Fitting a nanobody to a nonpolar site on Placenta associated 8

A surface made mostly of phenylalanine and cysteine side chains offers few partners for hydrogen bonds or salt bridges, so a binder has to recognize it largely by shape. That is the problem at this mostly helical site on Placenta associated 8, tandem duplicate 1, from Percomorphaceae fish. All structures and binding changes described here are a computer model's predictions, and none has been observed in an experiment.

Target sequence, possibly a single domain of the protein: MAVTNQPGRYEPSDFQTGLCDCCEDFRTCCYGFFCFPCLGCSIASDMDECCLCGTGMPIRSVYRTRYNIRGSLCQDYLTAGCFPICATCQLKRDIDRRKEQGIF

Starting nanobody: QVQLQESGGGLVQAGGSLRLSCAASGRTDSIIPMAWFRQTPGKEREFVAAINMSSGETLYADSVKGRLTISRGNAKNTVSLQMNVLKPDDTAVYYCAAAAIEDYTAVTYWGQGTQVTVSS

In silico complex, binder last:
Amino acid sequence: MAVTNQPGRYEPSDFQTGLCDCCEDFRTCCYGFFCFPCLGCSIASDMDECCLCGTGMPIRSVYRTRYNIRGSLCQDYLTAGCFPICATCQLKRDIDRRKEQGIF
Amino acid sequence: QVQLQESGGGLVQAGGSLRLSCAASGRTDSIIPMAWFRQTPGKEREFVAAINMSSGETLYADSVKGRLTISRGNAKNTVSLQMNVLKPDDTAVYYCAAAAIEDYTAVTYWGQGTQVTVSS
């Protein structure tokens, strides 16, 4: 049985890229604009979740608390609801950067 | 607000080459990627290639790597798709796409398409 990361393993931080920083990761940018469901499924796979669960507020809130990223549920709700493509791309960019940094 | 005009489609023999072009006009200052898609009757639109209009970084579908090349054209907000060693399977309507963030909202624009037919 795999053991998940313990609370407090990560220092307080922010998302590593801005909400609509499309130039920061061209692959993610293209998925966001041209195949949004593909982007969601990619995030879900990274997070060991069902393919349909990779977009929206819930996955964003889980990710933020798992990696100690500053924010609130209200902010997650508004960001994911009002700017779904930007929010989902931001999340995927952060996952990919943490993978490169060895902290995912 | 953005209009896309494809050109260069047509009929070509298998093994031949074709160069498609797409020009964006209108409010083009916020375009980030431009891309090519293709569609055969009865199938979903398939991603072919994309290019970051600012950096020149490219992305290709696995099915076209090594045969198709996307590049920025000579004119501003113009992209080209160089298609080499064409196969009958490449027969499709090729669509140009462009996308931007406008007032924090993601917007995607599509062209009318240009027919590419590769005969045996």
């Amino acid at each position: 049985m795999a053991v998940t990361n313990q609370p407090g393993r990560y220092e307080p931080s922010d998302f590593q890229t801005g909400l609509c920083d499309c130039c920061e990761d061209f692959r993610t940018c293209c998925y966001g604009f041209f195949c949004f469901p593909c982007l969601g499924c990619s995030i879900a796979s990274d997070m060991d979740e069902c393919c349909l669960c990779g977009t929206g507020m819930p996955i964003r809130s889980v990710y933020r608390t798992r990696y100690n990223i500053r924010g609130s549920l209200c902010q997650d709700y508004l960001t994911a609801g009002c700017f779904p493509i930007c929010a989902t791309c931001q999340l995927k960019r952060d996952i990919d950067r943490r993978k490169e940094q060895g902290i995912f | 607000q953005v209009q896309l005009q494809e050109s260069g489609g047509g009929l070509v023999q298998a093994g031949g080459s074709l160069r498609l072009s797409c020009a964006a006009s209108g409010r083009t200052d916020s375009i980030i990627p431009m891309a090519w898609f293709r569609q055969t009757p009865g199938k979903e639109r398939e991603f072919v290639a994309a290019i970051n209009m600012s950096s020149g970084e490219t992305l290709y579908a696995d099915s076209v790597k090594g045969r198709l090349t996307i590049s920025r054209g000579n004119a501003k907000n113009t992209v080209s798709l160089q298609m080499n060693v064409l196969k009958p399977d490449d027969t499709a309507v090729y669509y140009c796409a462009a996308a931007a963030i406008e007032d924090y909202t993601a917007v995607t624009y599509w062209g009318q398409g240009t027919q590419v037919t590769v005969s045996s």

Numbering runs sequentially along each chain and follows no antibody scheme. At the start, the binder's CDR2 gathers around target Phe26, its CDR1 reaches target Cys22, Phe26, Phe33 and Phe34, and its framework Phe37 meets target Phe34. CDR3 stretches from target Phe33 and Phe34 to Cys20, Phe83 and Ile85. Each mutant is made from the best design so far, called the working design, and compared with it.

The Leu59 to Tyr mutant has a predicted grip on the target that is looser than before. In CDR2, Leu59 lies against target Phe26, Arg27 and Cys30. Tyrosine keeps Phe26 and Arg27 and makes a hydrogen bond to target Tyr31, but loses Cys30, while binder Ile101 picks up target Cys86. A hydrogen bond must repay the cost of stripping water from both partners, and this one apparently does not compensate for leucine's nonpolar fit.

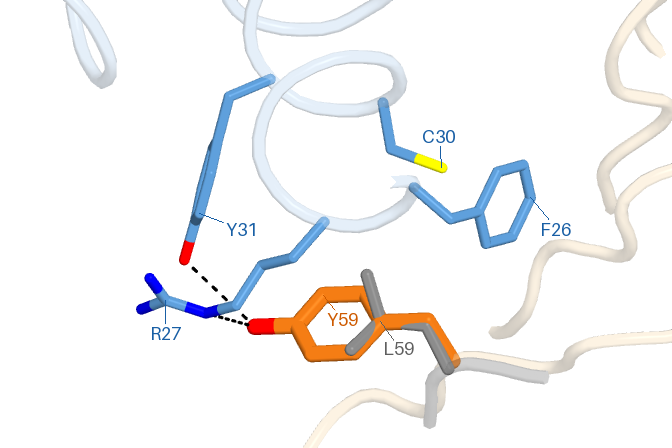
Leu59 to Tyr beside target Phe26, Arg27, Cys30 and Tyr31, with the old side chain gray, the new one orange and target residues blue. The close-ups each come from a single predicted structure, whose polar contacts are dashed; only those that persist from model to model count as bonds in the text.

With Ala106 to Phe, computed binding comes out weaker than for the working design. This CDR3 alanine touches target Phe33 and Ile85, and the ring extends that reach to Cys22, Gly32 and Cys86. Binder Ile32 also gains target Phe33, and binder Thr108 forms a hydrogen bond to that residue's backbone. The added contacts do not explain the loss, though the ring may be crowding a tight space.

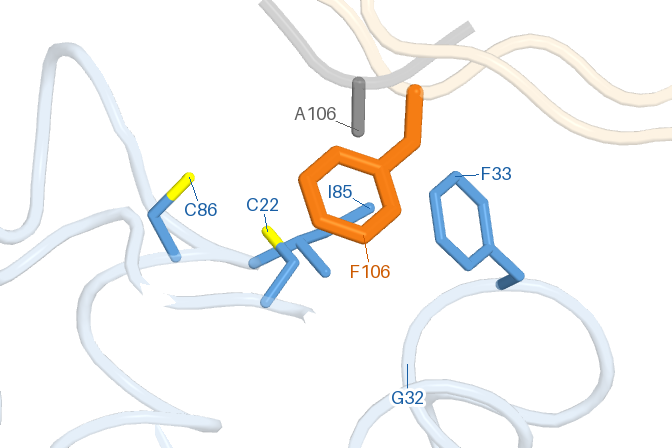
Ala106 to Phe among target Cys22, Gly32, Phe33, Ile85 and Cys86.

If Val107 to Tyr is tested, it is expected to come out far behind the working design. Val107, in CDR3, only grazes target Phe33, and the mutant cannot be placed reliably on the target. With no new contacts to read, the cause is uncertain; the larger ring might disturb the shape of the loop.

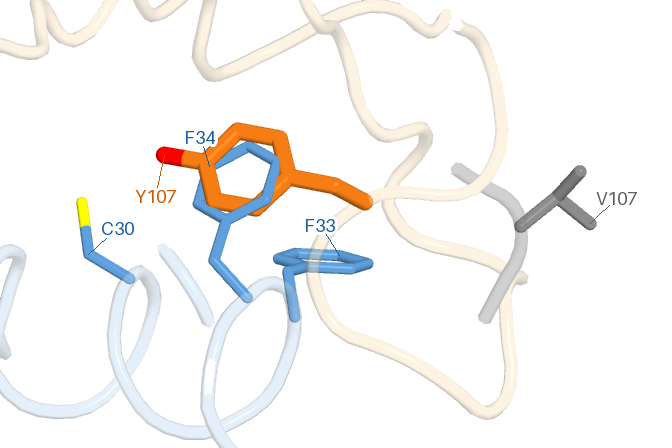
Val107 to Tyr, overlaid on the working design's pose, near target Cys30, Phe33 and Phe34.

For Ala50 to Phe, the predicted effect on binding is strongly unfavorable. The methyl group of this CDR2 alanine rests against target Phe26, and with phenylalanine the model finds no convincing complex. Aromatic rings often pair well, but there is probably no room for another one here.

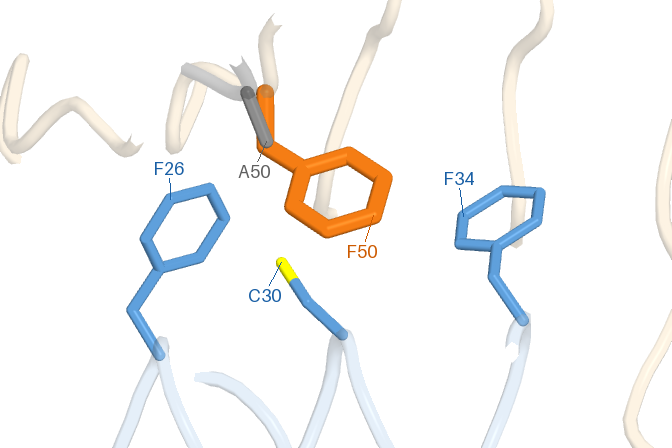
Ala50 to Phe near target Phe26, Cys30 and Phe34.

The Ala106 to Gly mutant's modelled grip is about as tight as before. Removing the methyl group leaves only faint contact with target Phe33 and Ile85, and binder Ile101 loses target Cys22. Meanwhile binder Ile32 gains target Phe33 and binder Thr108 hydrogen-bonds to its backbone. These shifts may cancel, and position 106 seems to tolerate shrinking better than growing. Alanine stays.

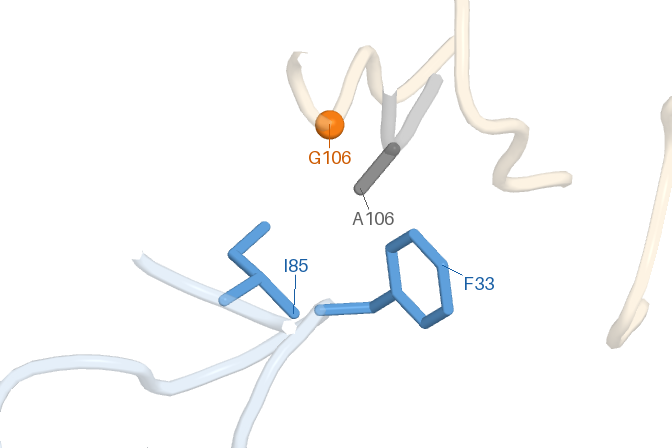
Ala106 to Gly beside target Phe33 and Ile85.

With Ala97 to Trp, predicted binding is far weaker than for the working design. Ala97, at the base of CDR3, touches target Phe34, as do binder Ala35 and Phe37. The mutant yields no trustworthy binding pose, plausibly because the indole takes up space that the target's ring needs.

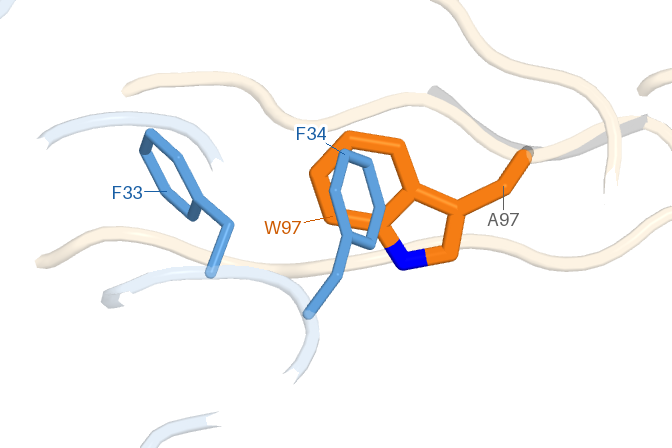
Ala97 to Trp, overlaid on the working design's pose, near target Phe33 and Phe34.

A mutant combining Ala50 to Phe with Asn52 to His is expected to fall far behind the working design. Both original CDR2 residues contact target Phe26, and after the edits the model cannot settle on a complex. Phe50 already has this effect alone, so the result shows only that histidine does not rescue it.

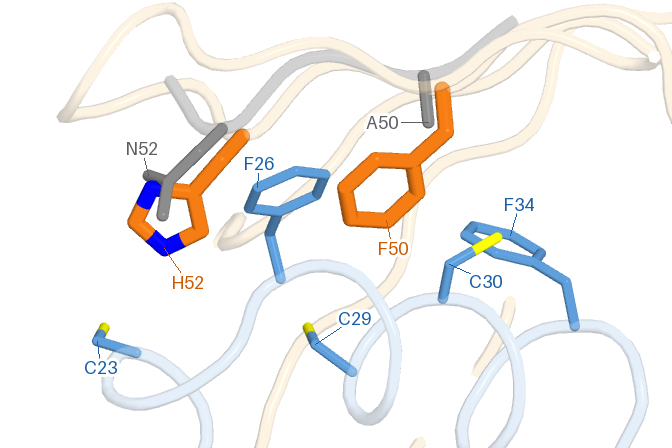
Ala50 to Phe and Asn52 to His near target Cys23, Phe26, Cys29, Cys30 and Phe34.

For Pro33 to Leu, the computed verdict on binding is favorable. In CDR1, Pro33 meets target Phe26, Phe33 and Phe34. Leucine keeps Phe26 and Phe34, while neighboring binder Ile32 takes over target Phe33 and also reaches Cys23. Leucine extends further than proline and frees the backbone from proline's ring, and either change could help the loop settle against the aromatic side chains. Leu33 joins the working design.

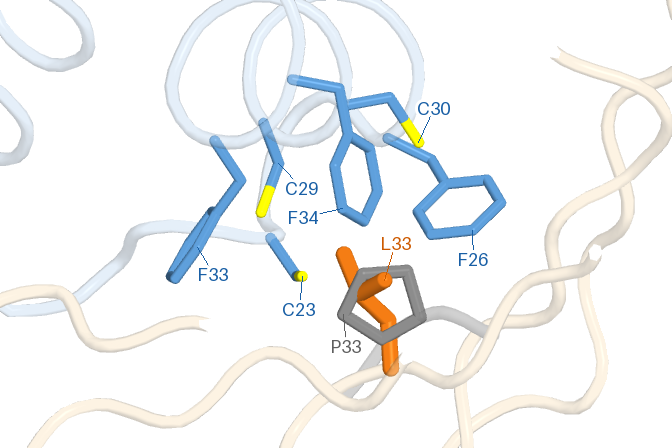
Pro33 to Leu among target Cys23, Phe26, Cys29, Cys30, Phe33 and Phe34.

The Ala50 to Asp mutant is predicted to hold the target far more loosely than before. Alanine's contact with target Phe26 gives way to a complex the model cannot place with confidence. Aspartate is much smaller than phenylalanine but still larger than alanine, and it would probably have to bury a charge against a nonpolar ring.

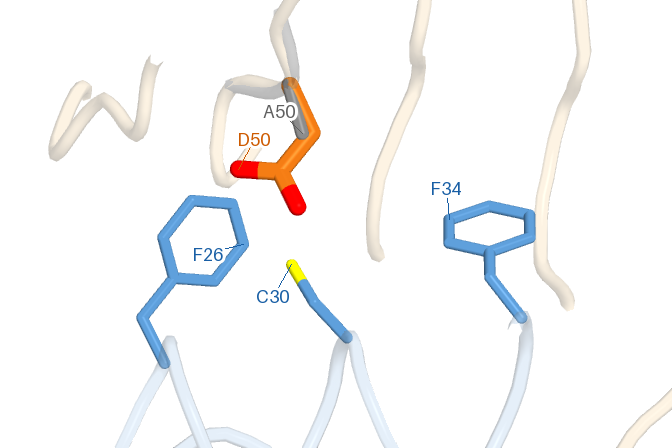
Ala50 to Asp, overlaid on the working design's pose, near target Phe26, Cys30 and Phe34.

With Thr58 to Asn, modelled binding comes out weaker than for the working design. Old and new residues alike only brush target Phe26 from CDR2, so the contacts offer no explanation. Threonine's branched side chain suits extended backbone and may help support the adjacent binder Glu57 and Leu59.

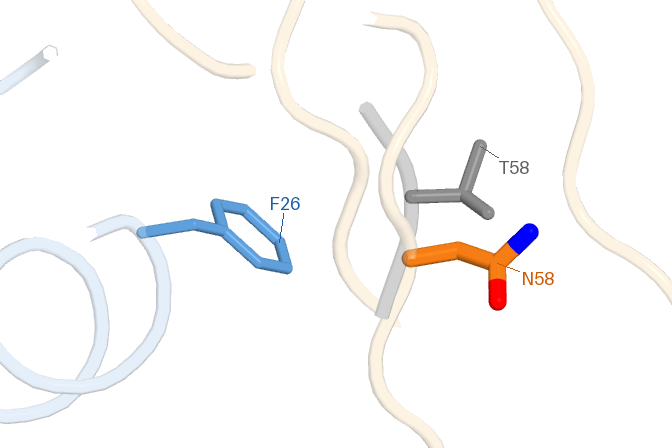
Thr58 to Asn near target Phe26.

If Ala50 to Met is tested, it is expected to finish far behind the working design. Again, alanine's contact with target Phe26 is replaced by no dependable pose. Methionine is uncharged and flexible, so charge and rigidity cannot be the whole story at this position. What it shares with phenylalanine and aspartate is being larger than alanine, which points to a size limit.

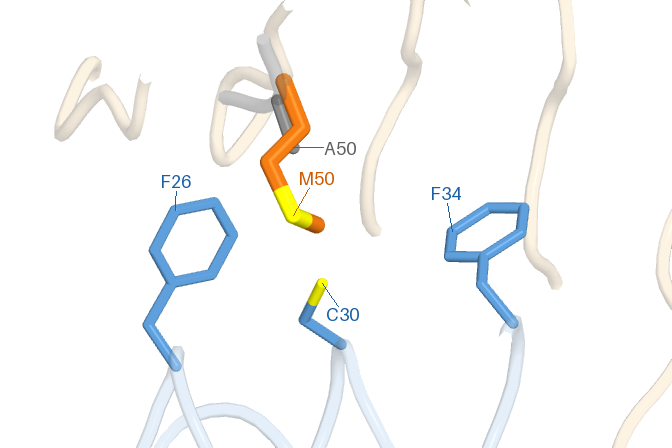
Ala50 to Met near target Phe26, Cys30 and Phe34.

For Thr105 to Leu, the predicted effect on binding is favorable. This CDR3 threonine hardly reaches target Phe83, whereas leucine lies properly against the ring. The longer, wholly nonpolar side chain probably shields more of Phe83 from water, and no other contact is lost in exchange. Leu105 is carried forward alongside Leu33.

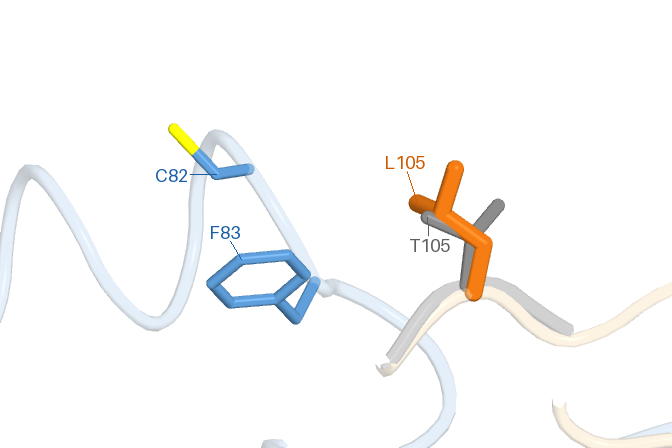
Thr105 to Leu beside target Cys82 and Phe83.

The Leu33 to Ile mutant's computed grip is essentially no tighter or looser than before. Isoleucine retains leucine's contacts with target Phe26 and Phe34 and adds Cys29 and Cys30, but binder Ala50 loses its contact with Phe26. This looks like an even trade between nonpolar side chains of the same size, and leucine stays.

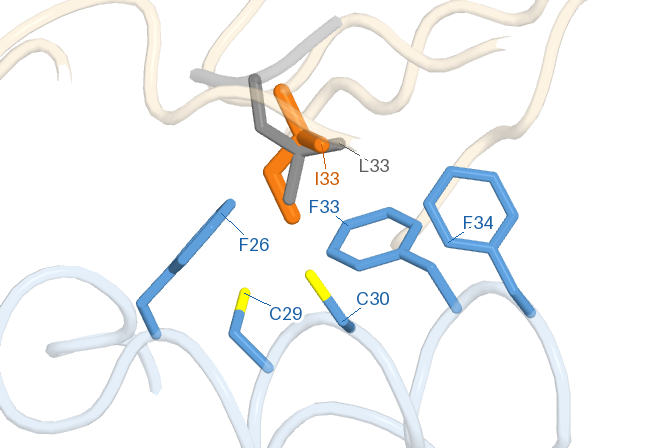
Leu33 to Ile among target Phe26, Cys29, Cys30, Phe33 and Phe34.

With Ile32 to Leu, predicted binding is about equal to that of the working design. Either isomer at this CDR1 position rests against target Cys23 and Phe33, which suggests that the position of the branch matters little here. Ile32 is retained.

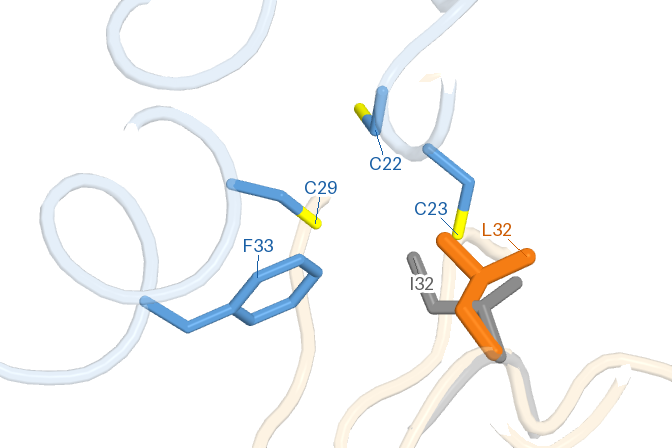
Ile32 to Leu near target Cys22, Cys23, Cys29 and Phe33.

The Leu33 to Trp mutant is expected to land far behind the working design. Leucine fits against target Phe26 and Phe34, but tryptophan leaves the model without a credible arrangement of the two proteins. A space that accepts proline, leucine and isoleucine is probably too narrow for a broad, rigid indole.

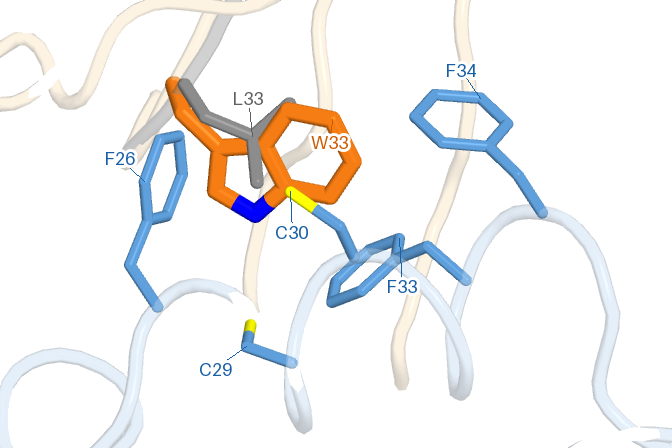
Leu33 to Trp near target Phe26, Cys29, Cys30, Phe33 and Phe34.

For Asn52 to Ser together with Tyr104 to Arg, the modelled effect on binding is favorable. In CDR2, serine keeps asparagine's contact with target Phe26. In CDR3, arginine keeps tyrosine's contacts with target Cys20 and Phe83 but gives up Leu19. The contacts do not account for the gain. Serine may ease crowding, and arginine's flat, charged tip can interact well with aromatic rings, but neither edit is tried alone, so neither can take the credit. Both enter the working design.

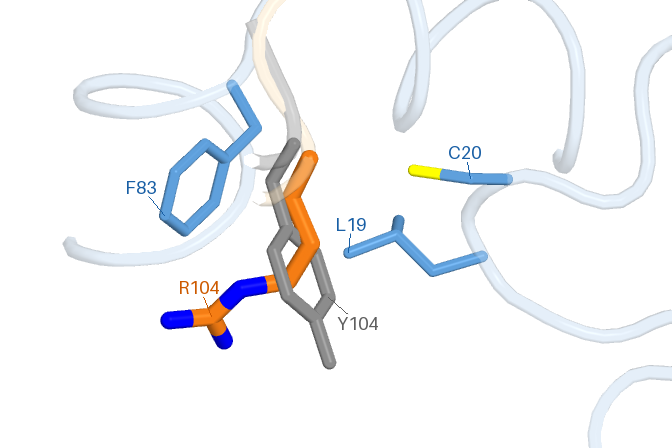
Tyr104 to Arg beside target Leu19, Cys20 and Phe83.

The mutant with Leu33 to Glu and Asp103 to Pro has a predicted grip far looser than before. Glutamate keeps target Phe26 and reaches Cys29 and Cys30, but loses Phe34. In CDR3, Asp103 skims target Phe83, while proline makes no lasting contact. Binder Ala99 gains target Phe34, and binder Ile101 loses target Cys22. A charge in nonpolar surroundings is a likely cost, but proline could also distort CDR3, and the two effects cannot be separated.

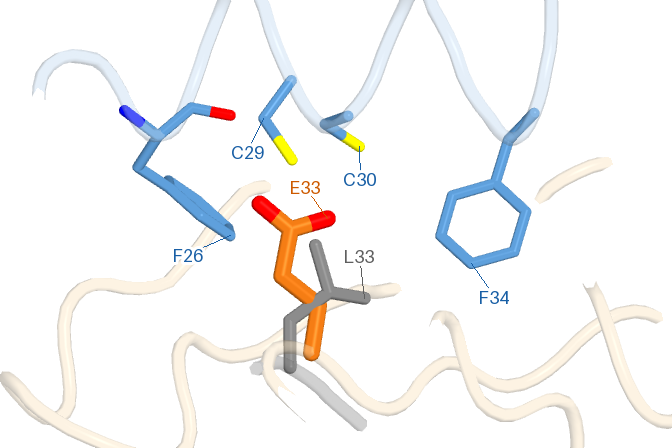
Leu33 to Glu among target Phe26, Cys29, Cys30 and Phe34.

With Ala106 to Leu, computed binding comes out far weaker than for the working design. Alanine sits against target Phe33 and Ile85, and the leucine mutant has no reliable pose. Along with the earlier glycine and phenylalanine results, this suggests that the position needs a small residue. Volume alone does not explain why leucine costs more than phenylalanine; shape may matter, as may the edits adopted in between.

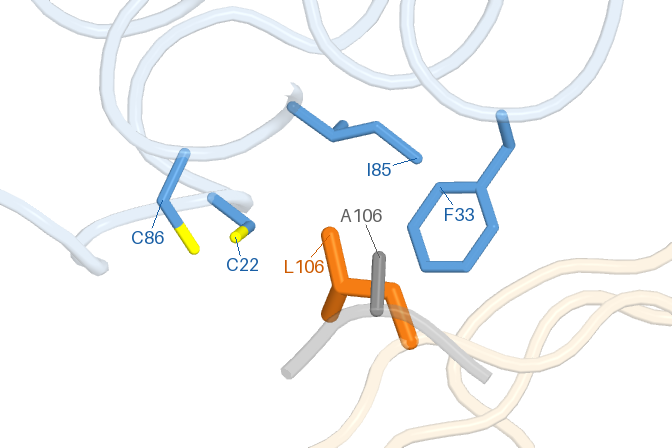
Ala106 to Leu near target Cys22, Phe33, Ile85 and Cys86.

If Ala50 to Asn and Ala100 to Glu are tested together, the mutant is expected to trail the working design by a wide margin. By now Ala50 only lightly touches target Phe26 and Cys30, and Ala100 in CDR3 just brushes target Phe33. The model cannot position the mutant with confidence. Asparagine fits the pattern of oversized replacements at position 50, but the new charge near target Phe33 could also be responsible.

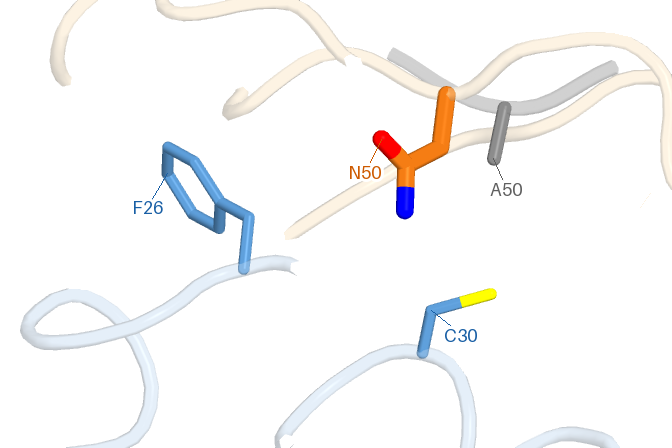
Ala50 to Asn near target Phe26 and Cys30.

The best design overall carries Pro33 to Leu, Asn52 to Ser, Tyr104 to Arg and Thr105 to Leu. It is predicted to bind far better than the starting nanobody, and the model is confident about its interface.

Final nanobody: QVQLQESGGGLVQAGGSLRLSCAASGRTDSIILMAWFRQTPGKEREFVAAISMSSGETLYADSVKGRLTISRGNAKNTVSLQMNVLKPDDTAVYYCAAAAIEDRLAVTYWGQGTQVTVSS

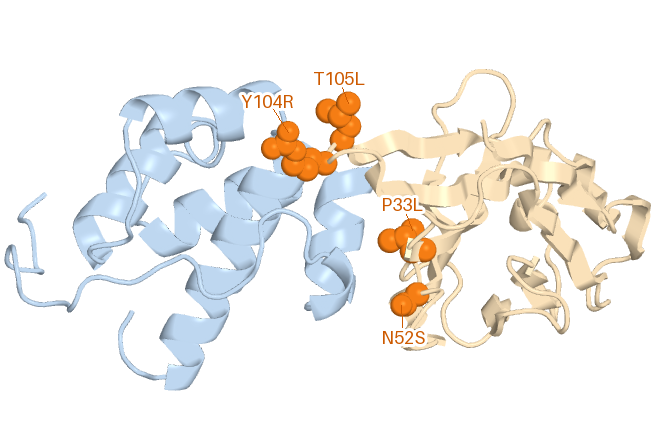
The whole final complex, with the target pale blue, the binder pale orange and the side chains that differ from the start shown as orange spheres.

The predictions favor a binder that covers this target's aromatic rings with medium-sized aliphatic side chains while leaving the rings room. Binder position 33, against target Phe26 and Phe34, suits leucine or isoleucine, as does position 32, against target Phe33. Leucine is preferred to threonine at 105, on target Phe83, and to tyrosine at 59, on target Cys30. Ser52 by target Phe26 and Arg104 by target Cys20 and Phe83 are favored as a pair. The rest of the final interface includes binder Ala35 and Phe37 on target Phe34, Glu57 on target Phe26, Ala99 on target Phe33, and Ile101 on target Cys20, Cys22 and Phe33, although no edit probes these positions.

The predictions also favor keeping alanine at binder position 50, alanine or glycine at 106, and the original Thr58, Ala97 and Val107, even where their direct contacts are slight. They argue against any of the larger residues tried at 50 and 106, tryptophan at 33 or 97, tyrosine at 107 and, less certainly, acidic groups beside the target's phenylalanines. On this surface, extra contacts alone are a poor guide to predicted binding, and a side chain's fit to the available space appears to matter more.